# A minibinder for a pentapeptide repeat protein

The target was a pentapeptide repeat-containing protein from Chloroflexota.

Target sequence: MQQVILHKLFDAITDLVCHHNLYTTTKGDAINALARAHLFTALRQLDGQHKGLAIQFLYEANLIGAHVVADQPPTPPVLALNGADLRGLALPNANLAWAHLAVSDLSRADLRNTCLIRANLYAVDLIDADLSHANLCGANLFMADLRGANCDGADLRSAFISPSQLATVKVTEATRLPDSV

Starting minibinder sequence: MSDIDPNLEVGETFTARKGGATLTVHRDENGEVHAKVEMESEDNFEDALDLVEEFFYRFGFPSYPALDKLLFPDARLTDGEKGRKIREMMRALQ

Here is the predicted structure of the unmutated complex.
């Protein structure tokens, strides 16, 4: 059942990319909204491991990372994940640098050893998430809920995070903290 | 969606609108950046959030205190509680 949901999602996104110019759309375009509807419907039904496969697919397809072009401001990703159900996402040892994950529910996610450099994690739910050994350098964690998150060995240098947020997470001497904390 | 100007001089104000939401960004005389988001009604929350997210993304992030007022002026909530409220509102729109 999980694999059927995932394959239907991949087929739908692939069709929108190949036949409907998804990459050239923005939030508000009908094709973009349709892609998000397919994605969010699938995420509500997928377990953590299959959510991980979905997110990995979208990231590798360059659909959820910020676009960085020299001498220009970064541009938003093609697909915004605001409001996405990513609870229990299992995506350890992954590359999610510059991923735009703002306002999603990542509670209890397994993100051990995952690269989240400059990721947008604004207002995410990370309650009880495992971020041990994750690279969060430069990540935006403003208003994220980090209660019970494991940041053992994580790299938080230059991350945007408040002292009150840090007081709620597990840290060790191996954790790298922002300079002003 | 209007473009957000990444260069803001001392005393300069930038304004962007999306639907019934307005983002105002001002660099004061001390060089501090202040951002404010206003909504005509709660129906404009998604537009307001879009403006907040584009501000964070395009400007690289200014001082933390300037951003506390974006969605919850005068609220006595922790950062985590504000984030939870934001997520609850987004789920209600799904």
């Amino acid at each position: 059942m999980q694999q059927v949901i995932l394959h239907k999602l991949f087929d739908a996104i692939t069709d929108l990319v190949c036949h409907h110019n998804l990459y050239t759309t923005t939030k508000g375009d009908a094709i973009n909204a349709l892609a998000r509807a397919h994605l969010f419907t699938a995420l509500r039904q997928l377990d953590g491991q299959h959510k991980g496969l979905a997110i990995q697919f979208l990231y590798e397809a360059n659909l959820i990372g910020a676009h960085v072009v020299a001498d220009q401001p970064p541009t938003p990703p093609v697909l915004a994940l605001n409001g996405a159900d990513l609870r229990g996402l299992a995506l350890p040892n992954a590359n999610l640098a510059w991923a735009h994950l703002a306002v999603s529910d990542l509670s209890r996610a397994d993100l051990r050893n995952t690269c989240l450099i400059r990721a947008n994690l604004y207002a995410v739910d990370l309650i009880d998430a495992d971020l041990s050994h994750a690279n969060l350098c430069g990540a935006n964690l403003f208003m994220a809920d980090l209660r019970g998150a494991n940041c053992d060995g994580a790299d938080l240098r230059s991350a945007f995070i408040s002292p009150s947020q840090l007081a709620t997470v597990k840290v060790t001497e191996a954790t790298r903290l922002p300079d002003s904390v | 969606m209007s473009d957000i100007d990444p260069n803001l001089e001392v005393g300069e104000t930038f304004t962007a609108r999306k639907g019934g939401a307005t983002l105002t960004v001002h660099r004061d005389e001390n060089g501090e950046v202040h951002a404010k988001v206003e909504m005509e009604s709660e129906d404009n929350f998604e537009d307001a959030l879009d403006l907040v997210e584009e501000f964070f993304y395009r400007f690289g992030f200014p001082s933390y205190p300037a951003l506390d007022k974006l969605l919850f002026p005068d609220a006595r909530l922790t950062d985590g509680e504000k984030g939870r409220k934001i997520r609850e509102m987004m789920r209600a729109l799904q």

All structures and binding outcomes here came from prediction, and none was measured.

## 1. F56Y

In the starting binder, F56 of helix 1 lay against target Y122 and F142. The F56Y mutation greatly increased predicted affinity, and the variant became the incumbent. The tyrosine rested on target N140 instead, while binder I86 reached target M143 and binder R84 parted from target D145 and R147. A hydroxyl-bearing ring probably suited the polar surface around the asparagine.

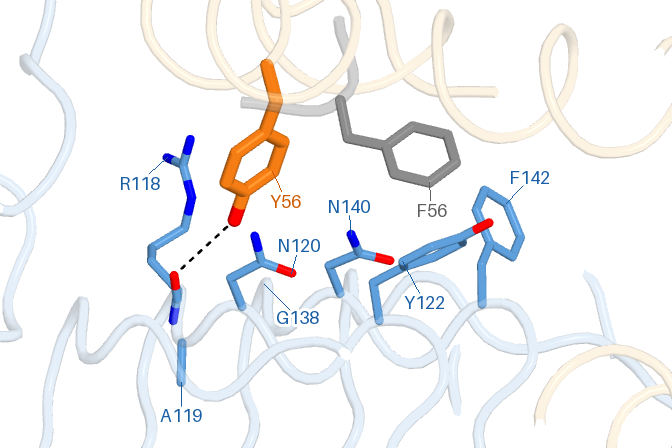
F56Y near target N120, Y122, N140 and F142, with the old side chain gray, the new one orange and target residues blue. In every panel, a dashed line is a polar contact in that particular model; the text goes by what most predictions agree on, which may be fewer bonds.

## 2. D74K

D74K reversed the charge of a binder loop residue that had no lasting contact with the target. Judged against the incumbent, the variant's modelled hold was about the same, and the mutation was not kept. The lysine found no partner either, which probably explained the indifference to charge.

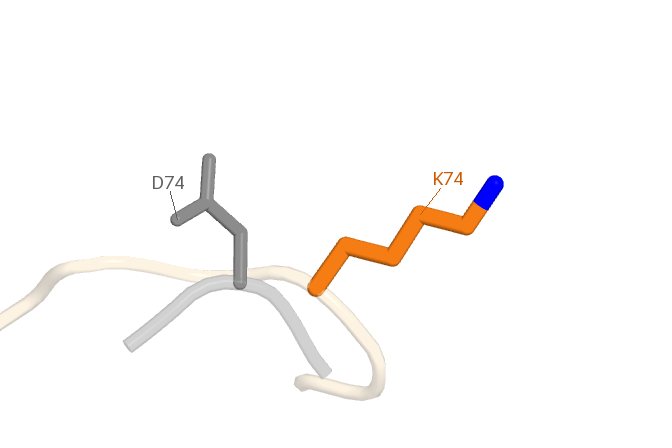
D74K, with no target residue near enough to be drawn.

## 3. D79Y

Binder D79, in helix 3, hydrogen-bonded to target S162 and S164 and touched Q165. D79Y amounted to a large loss for predicted binding. The variant could not be placed reliably on the target. A compact carboxylate accepts hydrogen bonds well from serines, and the bulky ring presumably could not take over that role.

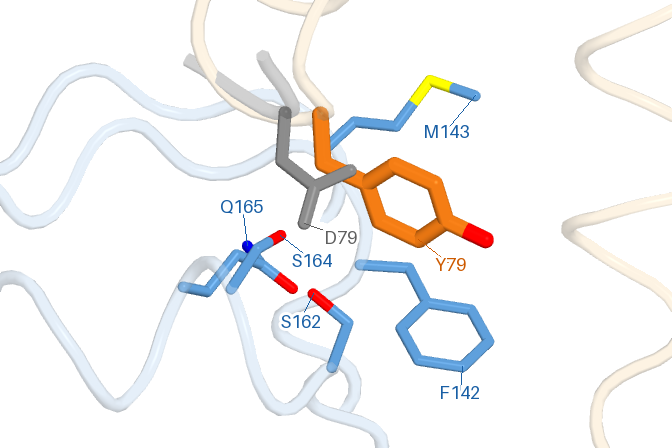
D79Y beside target S162, S164 and Q165.

## 4. L67V

L67V shortened a side chain in binder helix 2 that only grazed target Y122. The result was predicted to be a far poorer binder than the incumbent. The valine met target F142, but binder P65 lost that residue, and binder Y64 no longer lay against target Y122 and N140. The leucine may have helped to position its neighbours.

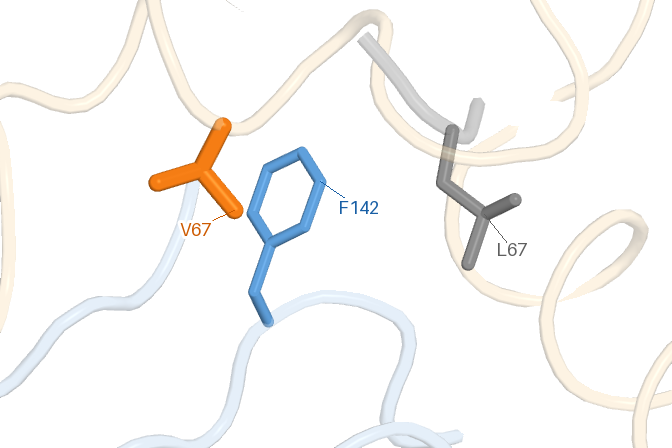
L67V beside target F142, with the old binder laid onto the new pose.

## 5. E46R

Binder E46, in helix 1, lay against target K27 and formed a salt bridge with it. E46R made computed binding much weaker. No dependable model of the complex emerged. The likely cause was that an attraction to the lysine had given way to repulsion between positive charges.

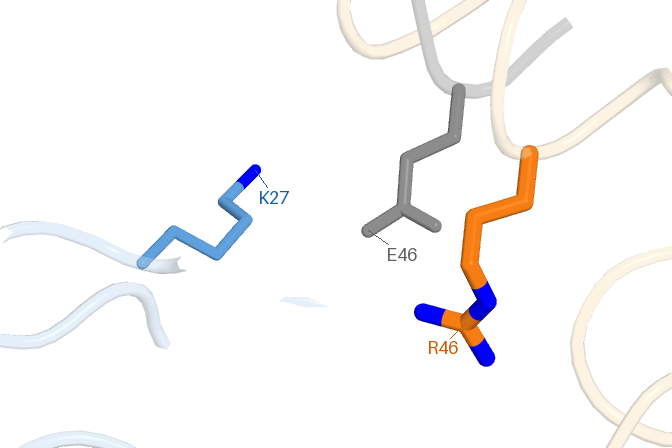
E46R beside target K27.

## 6. K82I and M90W

K82I and M90W both altered binder helix 3, where K82 touched target M143 and M90 touched target N82 and V103. Together they sharply decreased predicted affinity. The binder's placement became uncertain. The tryptophan may have been too large, or the branched isoleucine a poor substitute for lysine's long chain, but their effects could not be separated.

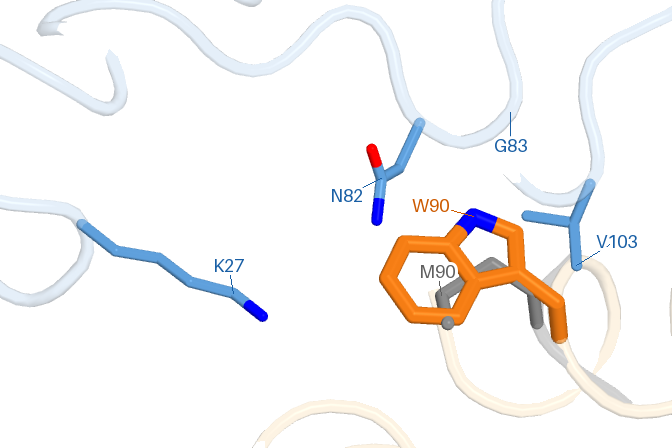
M90W among target K27, N82, G83 and V103.

## 7. R87M and M90F

This variant paired R87M with M90F in binder helix 3. R87 had contacted target V103 and D125 and hydrogen-bonded to the backbone of A123 and V124, while M90 had rested on target N82 and V103. Compared with the incumbent, the predicted hold was far looser, with no trustworthy bound arrangement. Lost hydrogen bonds, a rigid ring in place of a flexible methionine, or both could have been responsible.

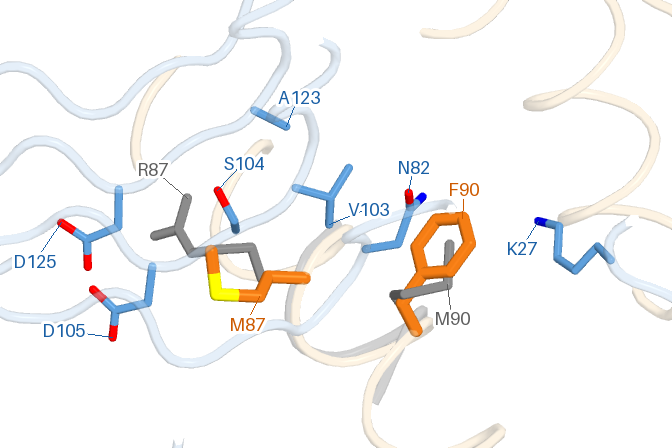
R87M and M90F near target N82, V103, A123 and D125.

## 8. Y64H

Binder Y64, in helix 2, hydrogen-bonded to target N120 and leaned on Y122, N140 and F142. Y64H was a gain for modelled binding and joined F56Y in the incumbent. The histidine kept only target Y122, but binder P62 now met target F142 and F160, and binder D68 hydrogen-bonded to target Y122. The smaller ring may have let its neighbours settle closer.

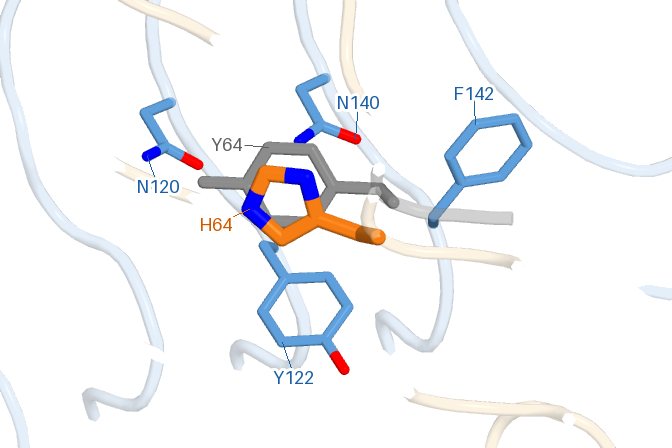
Y64H among target N120, Y122, N140 and F142.

## 9. R87M

R87M was next made alone. In the incumbent, this helix 3 arginine touched target V103, hydrogen-bonded to the backbone of target A123 and V124, and formed a salt bridge with target D125. The variant was expected to be a much poorer binder, and it had no well-defined position on the target. Methionine offered length without charge or side-chain hydrogen-bond donors, suggesting that arginine's guanidinium group was what mattered.

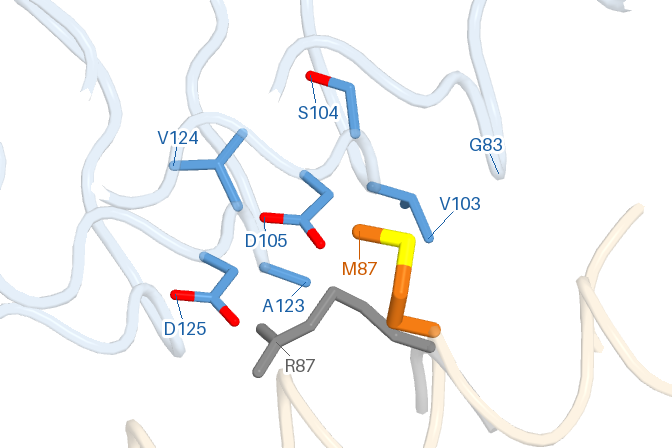
R87M beside target V103, A123, V124 and D125.

## 10. Y56E

Binder Y56, in helix 1, now lay against target N120 and N140. Y56E made predicted binding weaker. The glutamate only brushed target N140, binder P62 and P65 both lost target F142, and P62 also lost target F160. Since tyrosine outperformed both phenylalanine and glutamate, the site seemed to favor a ring and a polar tip together.

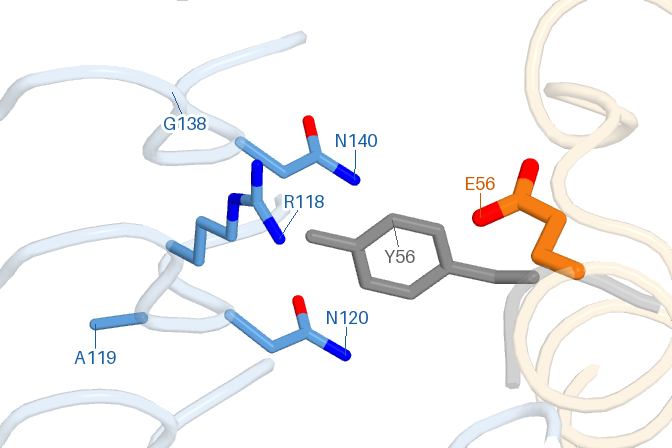
Y56E near target R118, N120, G138 and N140.

## 11. P62K and D79Y

P62K replaced a binder loop proline that rested on target F142 and F160. D79Y replaced the helix 3 aspartate that hydrogen-bonded to target S162 and S164 and touched M143 and Q165. The pair greatly lowered computed affinity and left the complex without a reliable geometry. D79Y had already been damaging alone and may have sufficed here, so the effect of P62K remained unknown.

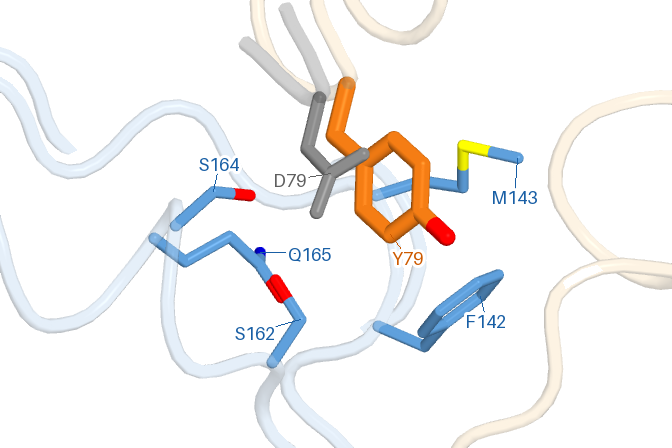
D79Y near target M143, S162, S164 and Q165.

## 12. F61M

F61M changed a binder loop residue that made no persistent target contact in the incumbent. The variant's modelled grip was much looser. The methionine also stayed free of the target. Elsewhere, binder Y56 lost target N120, binder Y57 gained target W98, and binder R84 approached the like-charged target R147. These small shifts did not clearly explain so large a loss.

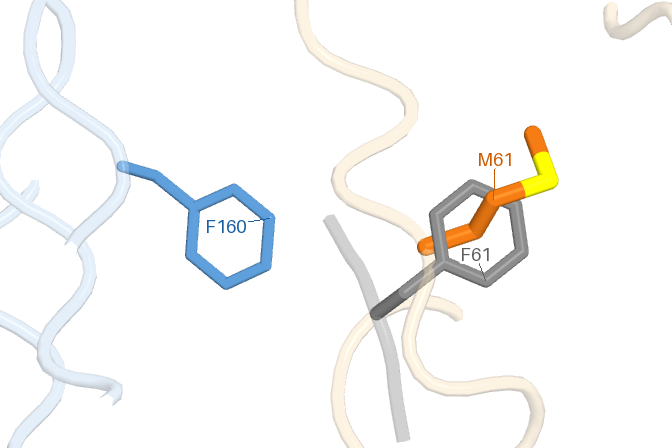
F61M near target F160.

## 13. Y57K

Binder Y57, in helix 1, nestled against target A66, P76, P77 and H100. Y57K was a heavy loss for predicted binding. No convincing bound structure was obtained. Aromatic faces pair well with proline rings, and a flexible, charged lysine was probably ill suited to this largely nonpolar patch.

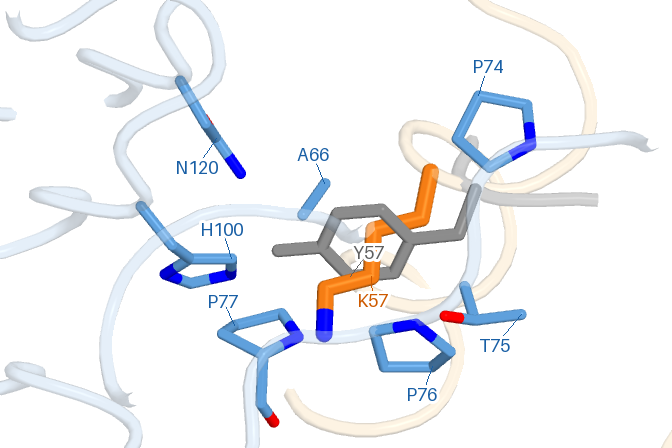
Y57K near target A66, P76, P77 and H100, with the variant laid onto the earlier design's pose.

## 14. E54Y and I86V

E54Y altered a position in binder helix 1 with no regular target partner, while I86V trimmed a helix 3 residue seated among target V103, Y122, A123 and M143. The prediction was for a far poorer binder than the incumbent, with its orientation unresolved. Less complete filling of the hydrophobic site was a plausible cause, although neither mutation was tested alone.

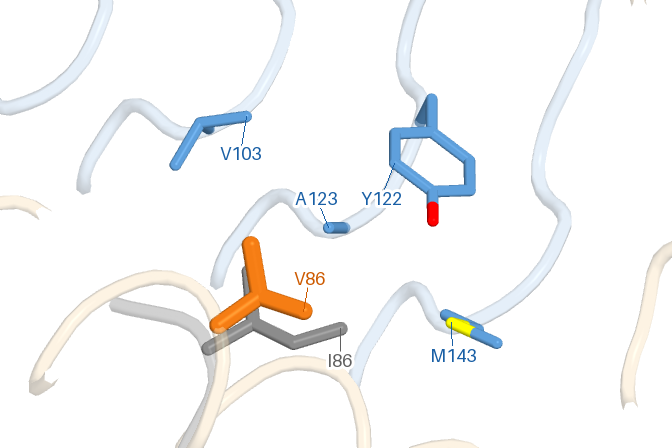
I86V among target V103, Y122, A123 and M143.

## 15. L67F

Binder L67, in helix 2, still made only glancing contact with target Y122. L67F made modelled binding far weaker, and no new contacts could be assigned with confidence. With both the smaller valine and the larger phenylalanine faring badly, leucine's particular shape may have been needed to seat the helix.

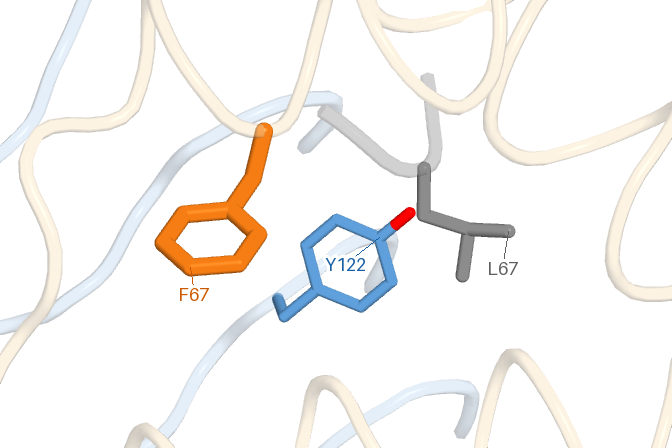
L67F near target Y122, with the variant laid onto the earlier design's pose.

## 16. E53D and G80V

E53D shortened an acid in binder helix 1 that hydrogen-bonded to target H100 and N120. G80V added a side chain in helix 3, where the glycine skimmed target M143, A144 and D145. Together they increased predicted affinity, and both entered the incumbent.

The aspartate kept the hydrogen bonds and also pressed against target H100, while the valine rested on target D145. Binder Y57 gained target W98, and binder E46 lost its packing against target K27 but kept the salt bridge. A closer fit at either mutated site could have accounted for the gain.

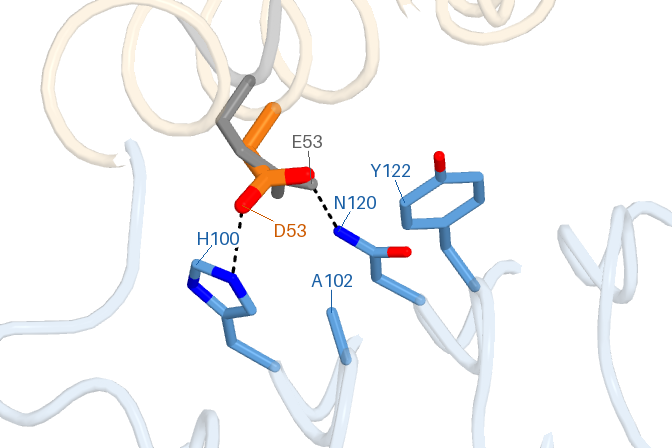
E53D among target H100, A102, N120 and Y122.

## 17. E46W

E46W put a large, neutral ring in place of the binder's helix 1 glutamate that paired with target K27. Against the incumbent, the variant's predicted hold was far looser. The tryptophan made no stable contact with the target. Taken with E46R, this suggested that the position needed its negative charge.

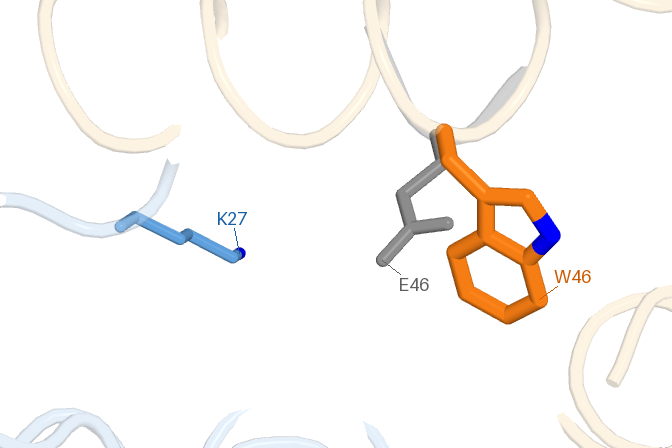
E46W beside target K27.

## The resulting design

The best design was variant 16, which carried E53D, F56Y, Y64H and G80V. It was predicted to bind far better than the starting design, and its interface was modelled with confidence.

Final sequence: MSDIDPNLEVGETFTARKGGATLTVHRDENGEVHAKVEMESEDNFEDALDLVDEFYYRFGFPSHPALDKLLFPDARLTDVEKGRKIREMMRALQ

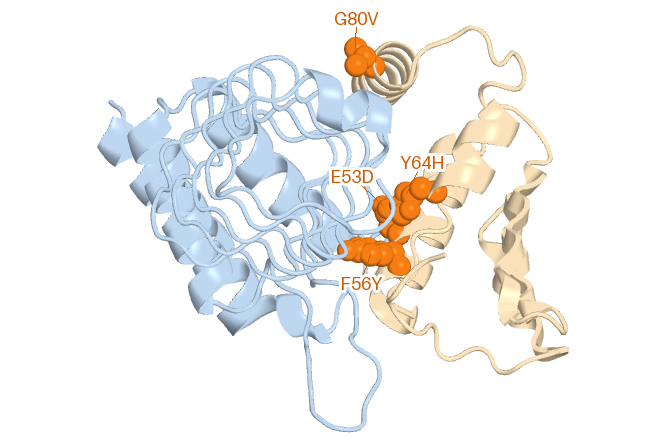
The whole final complex, with the target pale blue, the binder pale orange and side chains that differ from the start as orange spheres.

## What the target asked of a binder

In binder helix 1, the predictions favored an acid at 46 facing target K27 and an aromatic ring at 57 against target P76 and P77. They preferred tyrosine at 56, which in the final model hydrogen-bonded to the backbone of target R118, G138 and N140. In helix 2, they favored histidine over tyrosine at 64.

In binder helix 3, they favored aspartate at 79 for target S162 and S164, and arginine at 87 for the backbone of target A123 and V124. Support for isoleucine at 86 and methionine at 90, both against target V103, came only from paired mutations, as did support for aspartate at 53 and valine at 80.

The predictions argued against removing the charge at binder positions 46, 79 or 87, and against exchanging the rings at 56 or 57 for charged chains. They also favored retaining binder F61 and L67, where scant contact with the target had not meant freedom to mutate.